# Substitutions in a minibinder against NADH dehydrogenase subunit E

Target, NADH dehydrogenase subunit E from Roseobacteraceae (possibly a single domain): MKRMMAAASAGLVLTLGACIAPPEGVNPEDVQEYKLAAASIGCEMATEADFQPVELQAGLTREQSTGITSYLLSKGEAERLPGGGVKLTTGACS

Starting minibinder, 93 residues: NAANLSPEEQRAREREIAEAALARLARQVPDPEEYREVIEAMAWVLYPKHREAGLSDDESAENIWPAILLGVRRRRRKRARRDRDGDRDRDRQ

Co-folded model of the target and the binder:
Amino acid sequence: MKRMMAAASAGLVLTLGACIAPPEGVNPEDVQEYKLAAASIGCEMATEADFQPVELQAGLTREQSTGITSYLLSKGEAERLPGGGVKLTTGACS
Amino acid sequence: NAANLSPEEQRAREREIAEAALARLARQVPDPEEYREVIEAMAWVLYPKHREAGLSDDESAENIWPAILLGVRRRRRKRARRDRDGDRDRDRQ
């Protein structure tokens, strides 16, 4: 599938899904691996140190991890913690 | 009594778990020291949670190791991809 996006983006409303796309350079497997990694540490990334095990296990950079976090927040699959971190709310974390 | 570890004692146990994982990793990859910091972070984040859940030190180590191995393999694969992309960008300069 060619990425002919630019000007013709308006036609995207014809897609079957209403899903928000993951960040550039991140595929659905990366998102799933991120979710499993977060579940393995208890679903909460309360401090910056908590993101290191998640990023290691999913094989992601900090930038990719940040993008996936934002993506999940926008979908309602994660929520912000009072202290500034995030908690996943789907699957094993629900 | 394990529930009453001092911070120093807890850090020592976390280091023991991390060192054991590094030793096992050295048999799997040629550059295990590149992962020391993040393996220590794995132990730091997970060991206290495992203790709260009632796991022994051995159970905690057994739980942490598969996650480390899988993550190291993923990181190496995806890092190689990022390095190729970075070289491509520089070649265009």
């Amino acid at each position: 599938m060619k990425r002919m996006m630019a000007a013709a983006s308006a036609g995207l409303v014809l897609t079957l899904g209403a899903c928000i796309a993951p960040p550039e350079g991140v595929n659905p497997e990366d998102v799933q691996e991120y979710k499993l990694a977060a579940a393995s540490i208890g679903c909460e990334m309360a401090t910056e140190a908590d993101f290191q095990p998640v990023e290691l296990q999913a094989g992601l950079t900090r930038e990719q991890s940040t993008g996936i976090t934002s993506y999940l927040l926008s979908k309602g699959e994660a929520e912000r913690l009072p202290g500034g971190g995030v908690k996943l709310t789907t699957g094993a974390c629900s | 009594n394990a529930a009453n570890l001092s911070p120093e004692e807890q850090r020592a146990r976390e280091r023991e778990i991390a060192e054991a994982a590094l030793a096992r990793l050295a048999r799997q990859v040629p550059d295990p020291e590149e992962y020391r910091e993040v393996i220590e972070a794995m132990a730091w984040v997970l060991y206290p949670k495992h203790r709260e859940a009632g796991l022994s030190d051995d159970e905690s180590a057994e739980n942490i190791w598969p996650a480390i191995l899988l993550g190291v393999r993923r990181r190496r694969r995806k890092r190689a991809r990022r390095d190729r992309d970075g070289d491509r960008d520089r070649d265009r300069q």

The target site was mostly helical, with nonpolar side chains (L36, I41, P53, L56) alongside Q57 and acidic residues (D30, E33, D50). Binder helix 2 lay across target I41, P53 and L56, while helix 3 faced E33 and the stretch from Q57 to G59. All structures and outcomes were computed, and none was tested experimentally.

Each mutant was made from and compared with the parent, meaning the best design up to that point.

## L46F + R81Q

Binder L46, in helix 2, rested on target I41, and R81, in helix 3, grazed target G25. Predicted affinity decreased when both were replaced. The mutant could not be placed reliably, and the effects of the two substitutions could not be separated.

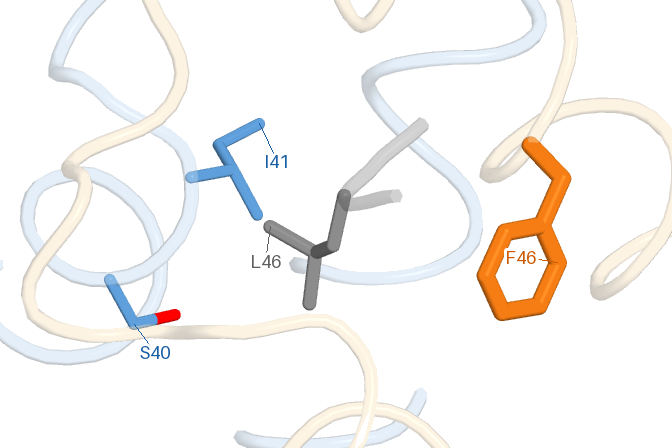
L46F overlaid on the parent's pose near target S40 and I41, with the old side chain gray, the new one orange and target residues blue. Dashes in these pictures mark polar contacts in a single prediction; a bond that most other predictions lack is treated as absent in the text.

## A67H

In binder helix 3, A67 touched target Q57. Histidine left computed binding about the same, and alanine was retained. The ring reached target S40 and hydrogen-bonded to Q57, but binder V45 lost contact with target I41, perhaps offsetting the gain.

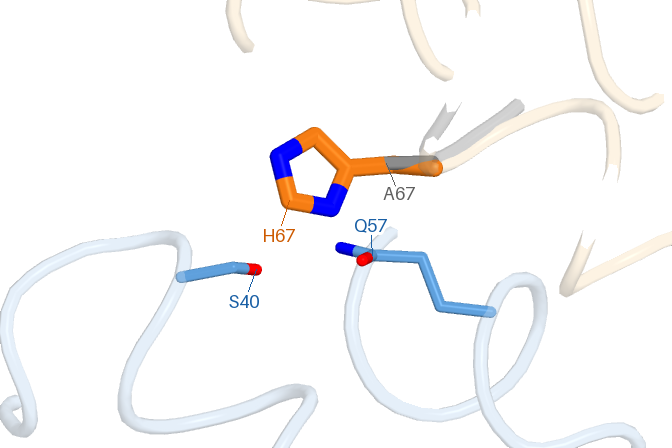
A67H beside target S40 and Q57.

## V45R + R75P

Binder V45, in helix 2, contacted target I41 and P53, while R75, in helix 3, lay against target G59. This mutant came out behind in the prediction and had no dependable pose. A charge at a nonpolar contact or a proline within a helix could each have been responsible.

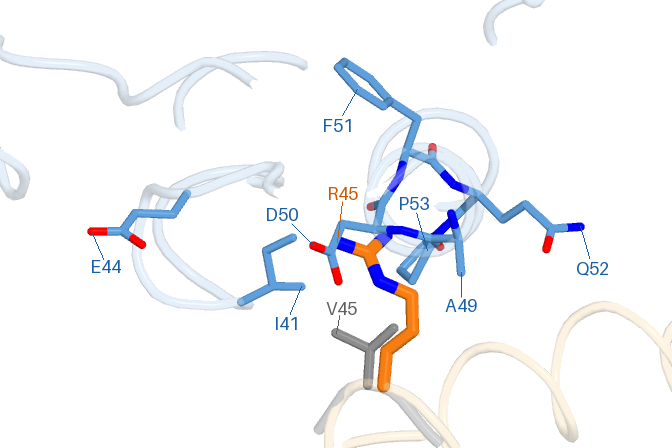
V45R superimposed on the parent's pose near target I41, D50 and P53.

## R75P

Binder R75, the neighbor of target G59, was next replaced alone. The modelled interaction got weaker, with no clear binding position. Proline was therefore unfavorable by itself, probably because it lacks the amide hydrogen needed to continue a helix.

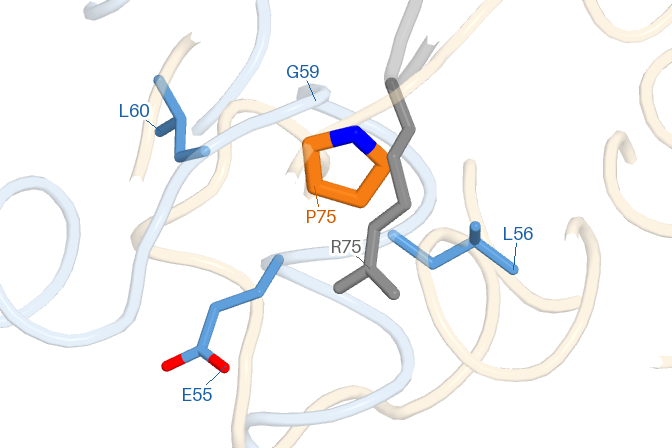
R75P overlaid on the parent's pose near target L56, G59 and L60.

## V45A + K49R

Binder V45 and K49, a turn apart in helix 2, both touched target I41, and V45 also met P53. Predicted affinity was essentially unchanged, so the parent stayed. A45 only brushed target P53, R49 only brushed I41, and binder A41 lost contact with target Q52. These sparser contacts did not explain the even result.

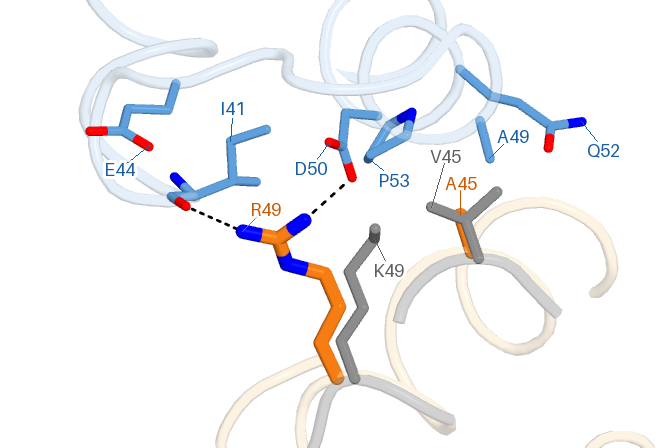
V45A + K49R near target I41, D50 and P53, with the parent overlaid on the mutant's pose.

## K49F

Phenylalanine replaced binder K49, which leaned on target I41. The mutant was a poorer predicted binder, and its placement was uncertain. A rigid, uncharged ring may suit this position less than a flexible cation, given the acidic target residues nearby.

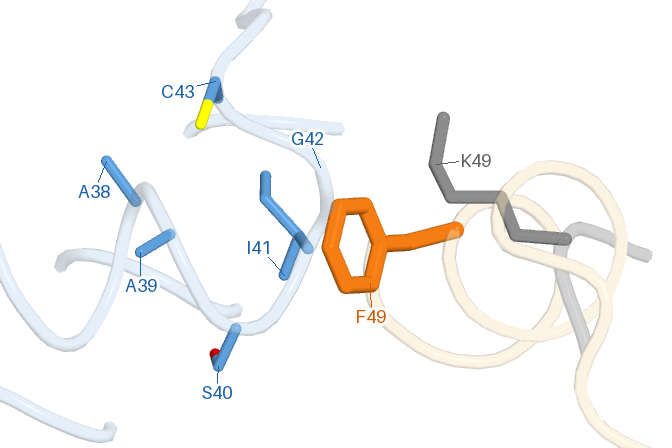
K49F superimposed on the parent's pose beside target S40, I41 and G42.

## V38M + K49R

In binder helix 2, V38 contacted target L56, and K49 contacted target I41. Computed binding went up sharply, and this mutant became the parent. M38 spanned target L56 and Q57, while R49 formed a salt bridge with target D50 and a hydrogen bond to the I41 backbone. Among other shifts, binder V45 moved from target I41 to D50. Longer reach plausibly helped at both positions, but neither substitution was isolated, and K49R had brought no net gain alongside V45A.

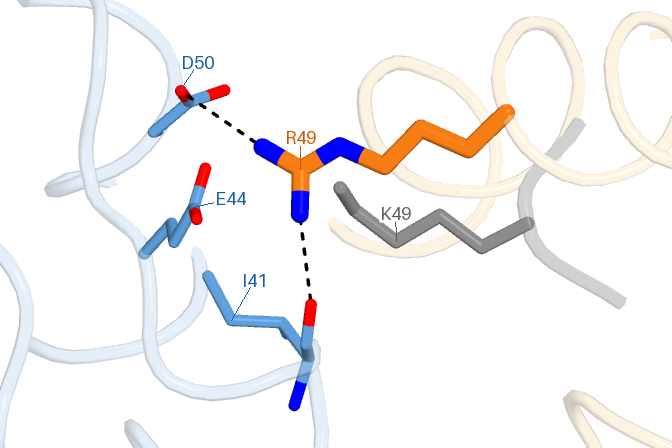
K49R with target I41, E44 and D50.

## M42L

Binder M42, in helix 2, sat against target P53 and Q57. With leucine the modelled interaction got much stronger, and the substitution was carried forward. L42 kept the same partners, while target Q57 gained a hydrogen bond to the backbone of binder A67 and lost one to binder R74. The branched, less flexible leucine may have fitted more snugly and helped position Q57.

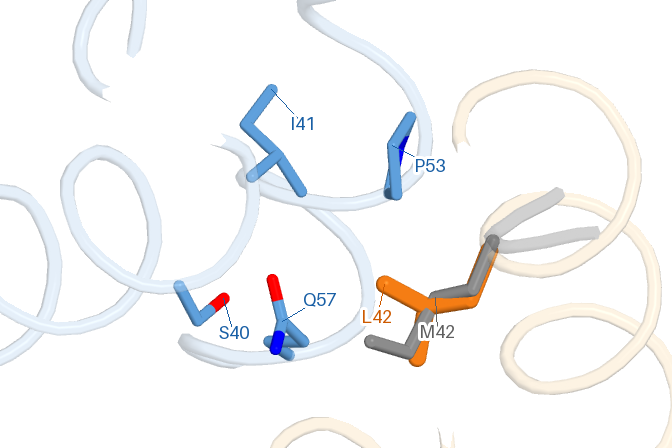
M42L among target S40, I41, P53 and Q57.

## L46Y

Tyrosine took the place of binder L46, which packed against target I41. Predicted affinity decreased steeply, and no reliable pose emerged. The large, polar-tipped ring was probably a poor fit for the space that leucine filled.

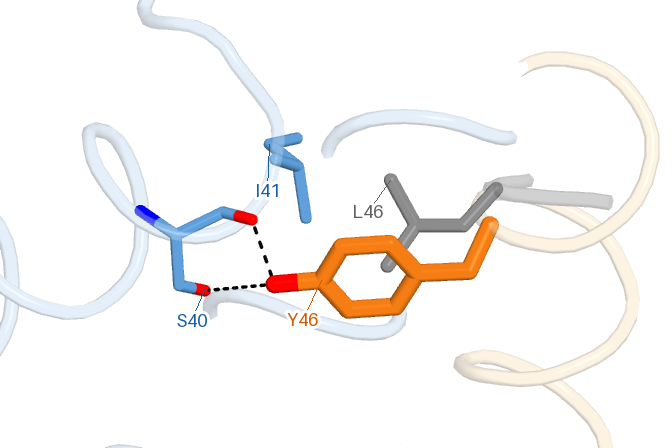
L46Y next to target S40 and I41.

## V45T

In this parent, binder V45 contacted target D50 and P53. Computed binding went down with threonine, which retained only the P53 contact. Because the two side chains have nearly the same shape, the likely cost was exchanging a methyl group for a hydroxyl at a packed surface.

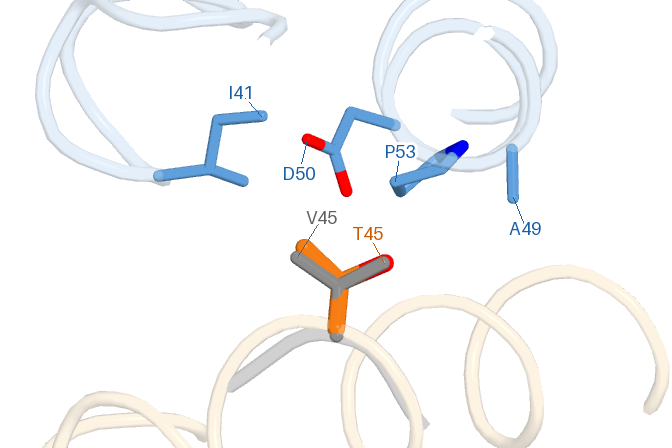
V45T near target I41, D50 and P53.

## V45F

The same binder valine, resting on target D50 and P53, was changed to phenylalanine. The mutant came out far behind in the prediction. F45 kept both partners and added target I41, but binder R49 lost its hydrogen bond to the I41 backbone. The extra bulk apparently disturbed a neighboring polar interaction.

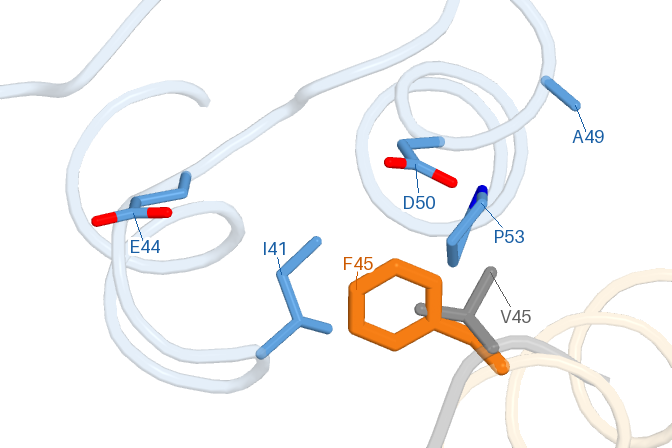
V45F among target I41, E44, D50 and P53.

## R75G

Binder R75 by now only skimmed target L56, Q57 and G59. Glycine made little difference to predicted affinity and was not adopted. G75 had no persistent target contact, suggesting that the arginine was dispensable and that the earlier proline had acted through the backbone.

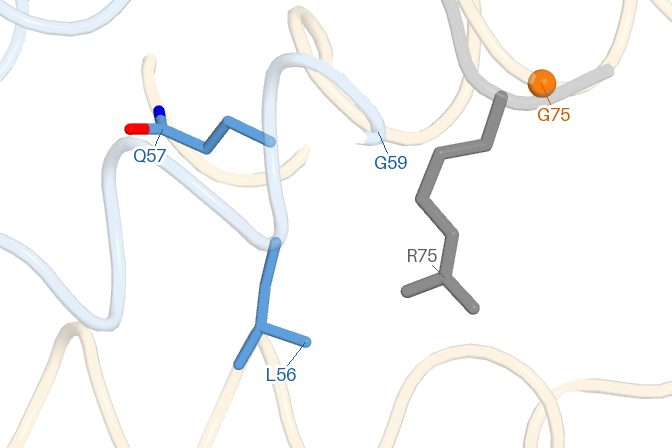
R75G beside target L56, Q57 and G59.

## L46F + G71S

Binder L46 lay on target I41, and G71, in helix 3, lightly touched target Q57. The double mutant was a much poorer predicted binder and lacked a trustworthy pose. This was consistent with the other aromatic substitutions at position 46, although serine might also have crowded target Q57.

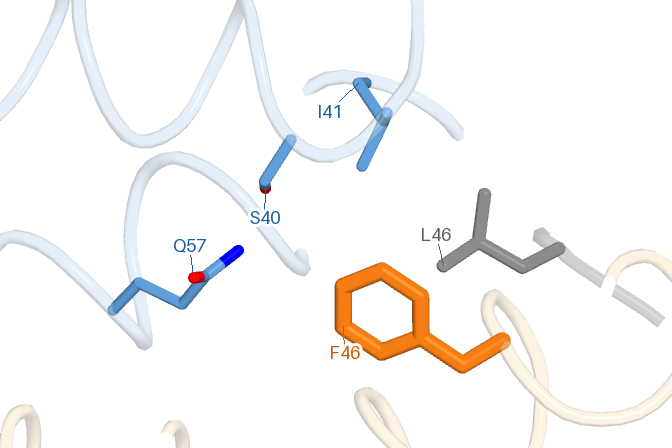
L46F with target S40, I41 and Q57.

## V45L

Leucine was substituted for binder V45 at its contact with target D50 and P53. The modelled interaction got far weaker, leaving the binder's position unresolved. Since leucine is also nonpolar, its greater length or different branching was the probable cause.

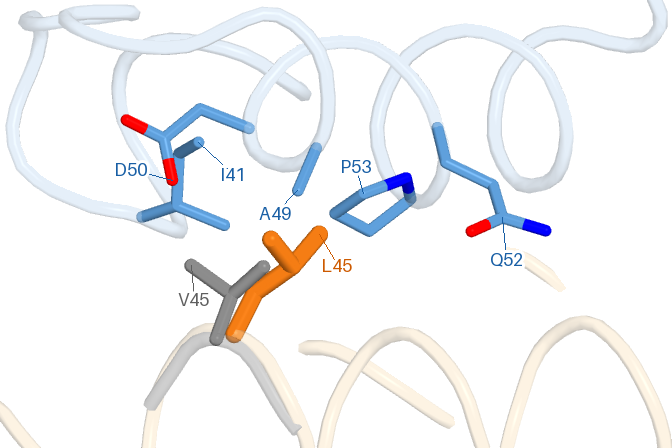
V45L overlaid on the parent's pose near target I41, D50 and P53.

## L46K

Binder L46, the partner of target I41, was exchanged for lysine. Computed binding went down markedly, even though K46 still touched I41 and added a hydrogen bond to the backbone of target S40. That bond may not have repaid the cost of partly removing a charge from water.

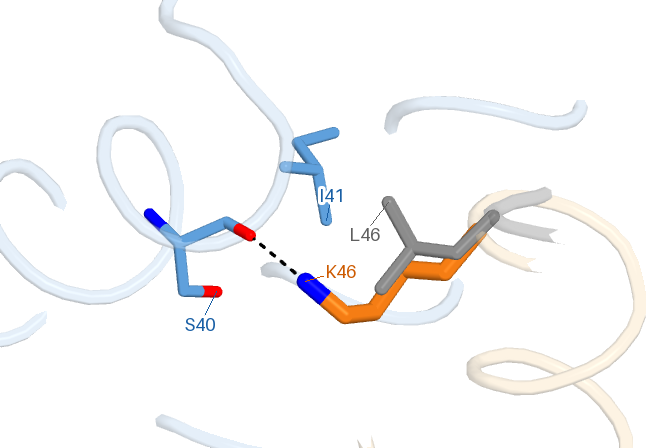
L46K beside target S40 and I41.

## R49K + L70S

Binder R49 bonded to target D50 and the I41 backbone, while L70, in helix 3, covered target L36. Replacing both greatly decreased predicted affinity. K49 made only glancing contact with target I41, E44 and D50, and S70 had no lasting partner. Lysine seemingly could not reproduce arginine's bridging bonds, but the lost leucine packing may have mattered as much.

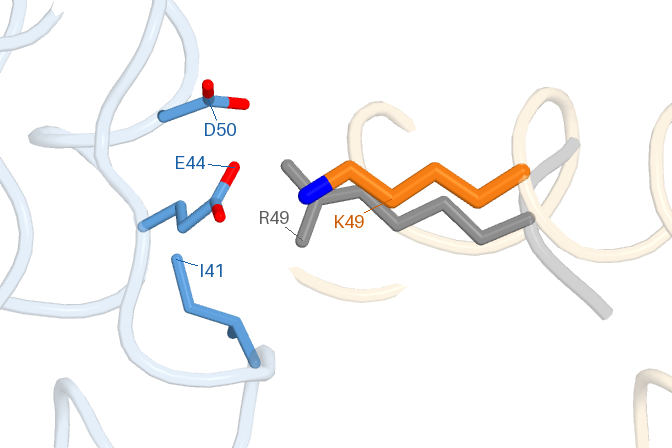
R49K near target I41, E44 and D50.

## R74L

In binder helix 3, R74 formed a salt bridge with target D30 and contacted E33 and A58. The leucine mutant came out ahead in the prediction and became the parent. L74 packed against target E33 and Q57. Binder K78 gained a salt bridge with target E33 and traded a hydrogen bond to the G59 backbone for packing on that residue. A compact nonpolar side chain may have fitted better here while letting K78 pair with the acid.

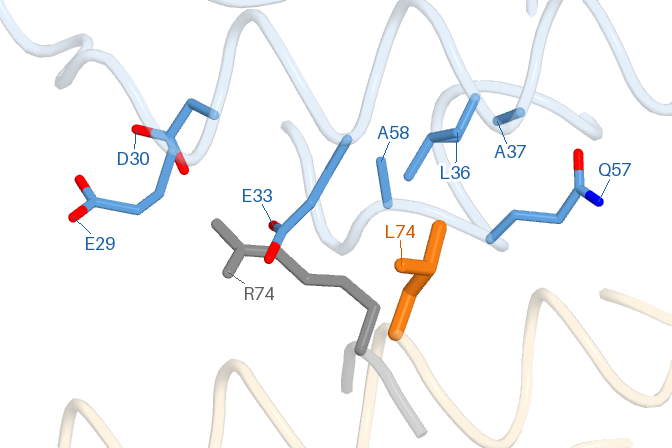
R74L among target D30, E33, L36, Q57 and A58.

## M38P + V45F

Binder M38 contacted target L56 and Q57, and V45 contacted target D50 and P53. Computed binding went down substantially, and no credible pose was found. V45F alone had been costly in the previous parent, and proline may additionally have distorted helix 2.

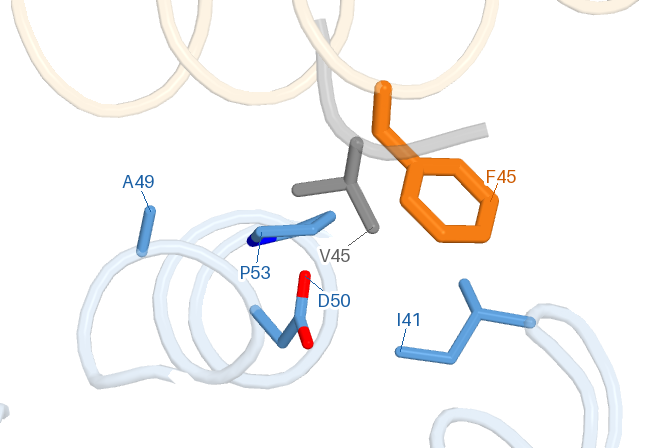
V45F with target I41, A49, D50 and P53.

## A41S + P66G

Binder A41, in helix 2, touched target Q52 and P53, whereas P66, in helix 3, had no regular target contact. The modelled interaction stayed about level, and the parent was kept. S41 preserved alanine's contacts, G66 remained unengaged, and binder L74 picked up target L36. Serine was presumably small enough to occupy the same space.

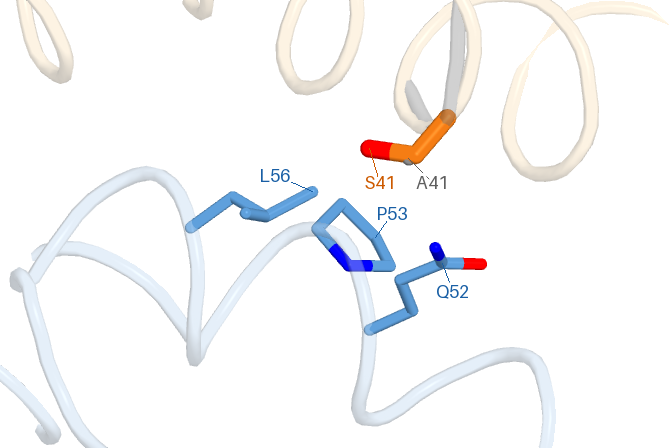
A41S beside target Q52, P53 and L56.

## The final design and the preferences of the site

The best design carried V38M + M42L + K49R + R74L and was a far better predicted binder than the starting sequence, with a confidently modelled interface.

Final sequence: NAANLSPEEQRAREREIAEAALARLARQVPDPEEYREMIEALAWVLYPRHREAGLSDDESAENIWPAILLGVRLRRRKRARRDRDGDRDRDRQ

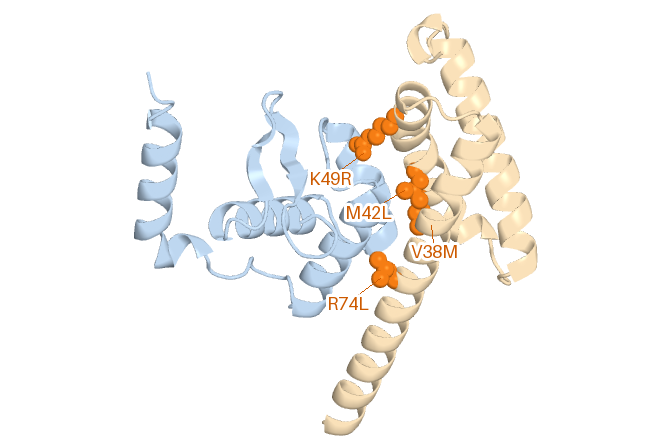
The whole final complex, with the target pale blue, the binder pale orange and side chains that differ from the start as orange spheres.

The predictions favored a closely fitted nonpolar face on binder helix 2. M38 covered target L56 and Q57, L42 met P53 and Q57, V45 sat on D50 and P53, and L46 lay on I41. Beside this face, binder R49 linked target D50 to the backbones of I41 and E44, although its benefit appeared only together with M38. Either alanine or serine was accepted at binder position 41.

On helix 3, the favored arrangement placed binder L70 on target L36 and binder L74 on target E33 and Q57, with the binder A67 backbone hydrogen-bonded to Q57. Basic residues farther along met the target's acids, K78 pairing with D30 and E33, and R81 with E33. Of these contacts, only the leucine at position 74 was shown by a single substitution to improve the prediction.

The predictions disfavored larger or polar replacements for binder V45, aromatic rings or lysine at 46, phenylalanine at 49 and proline at 75. Added contacts alone did not ensure higher predicted affinity. Overall, the models preferred aliphatic side chains sized to the available space, flanked by positive charges within reach of the target's acidic residues.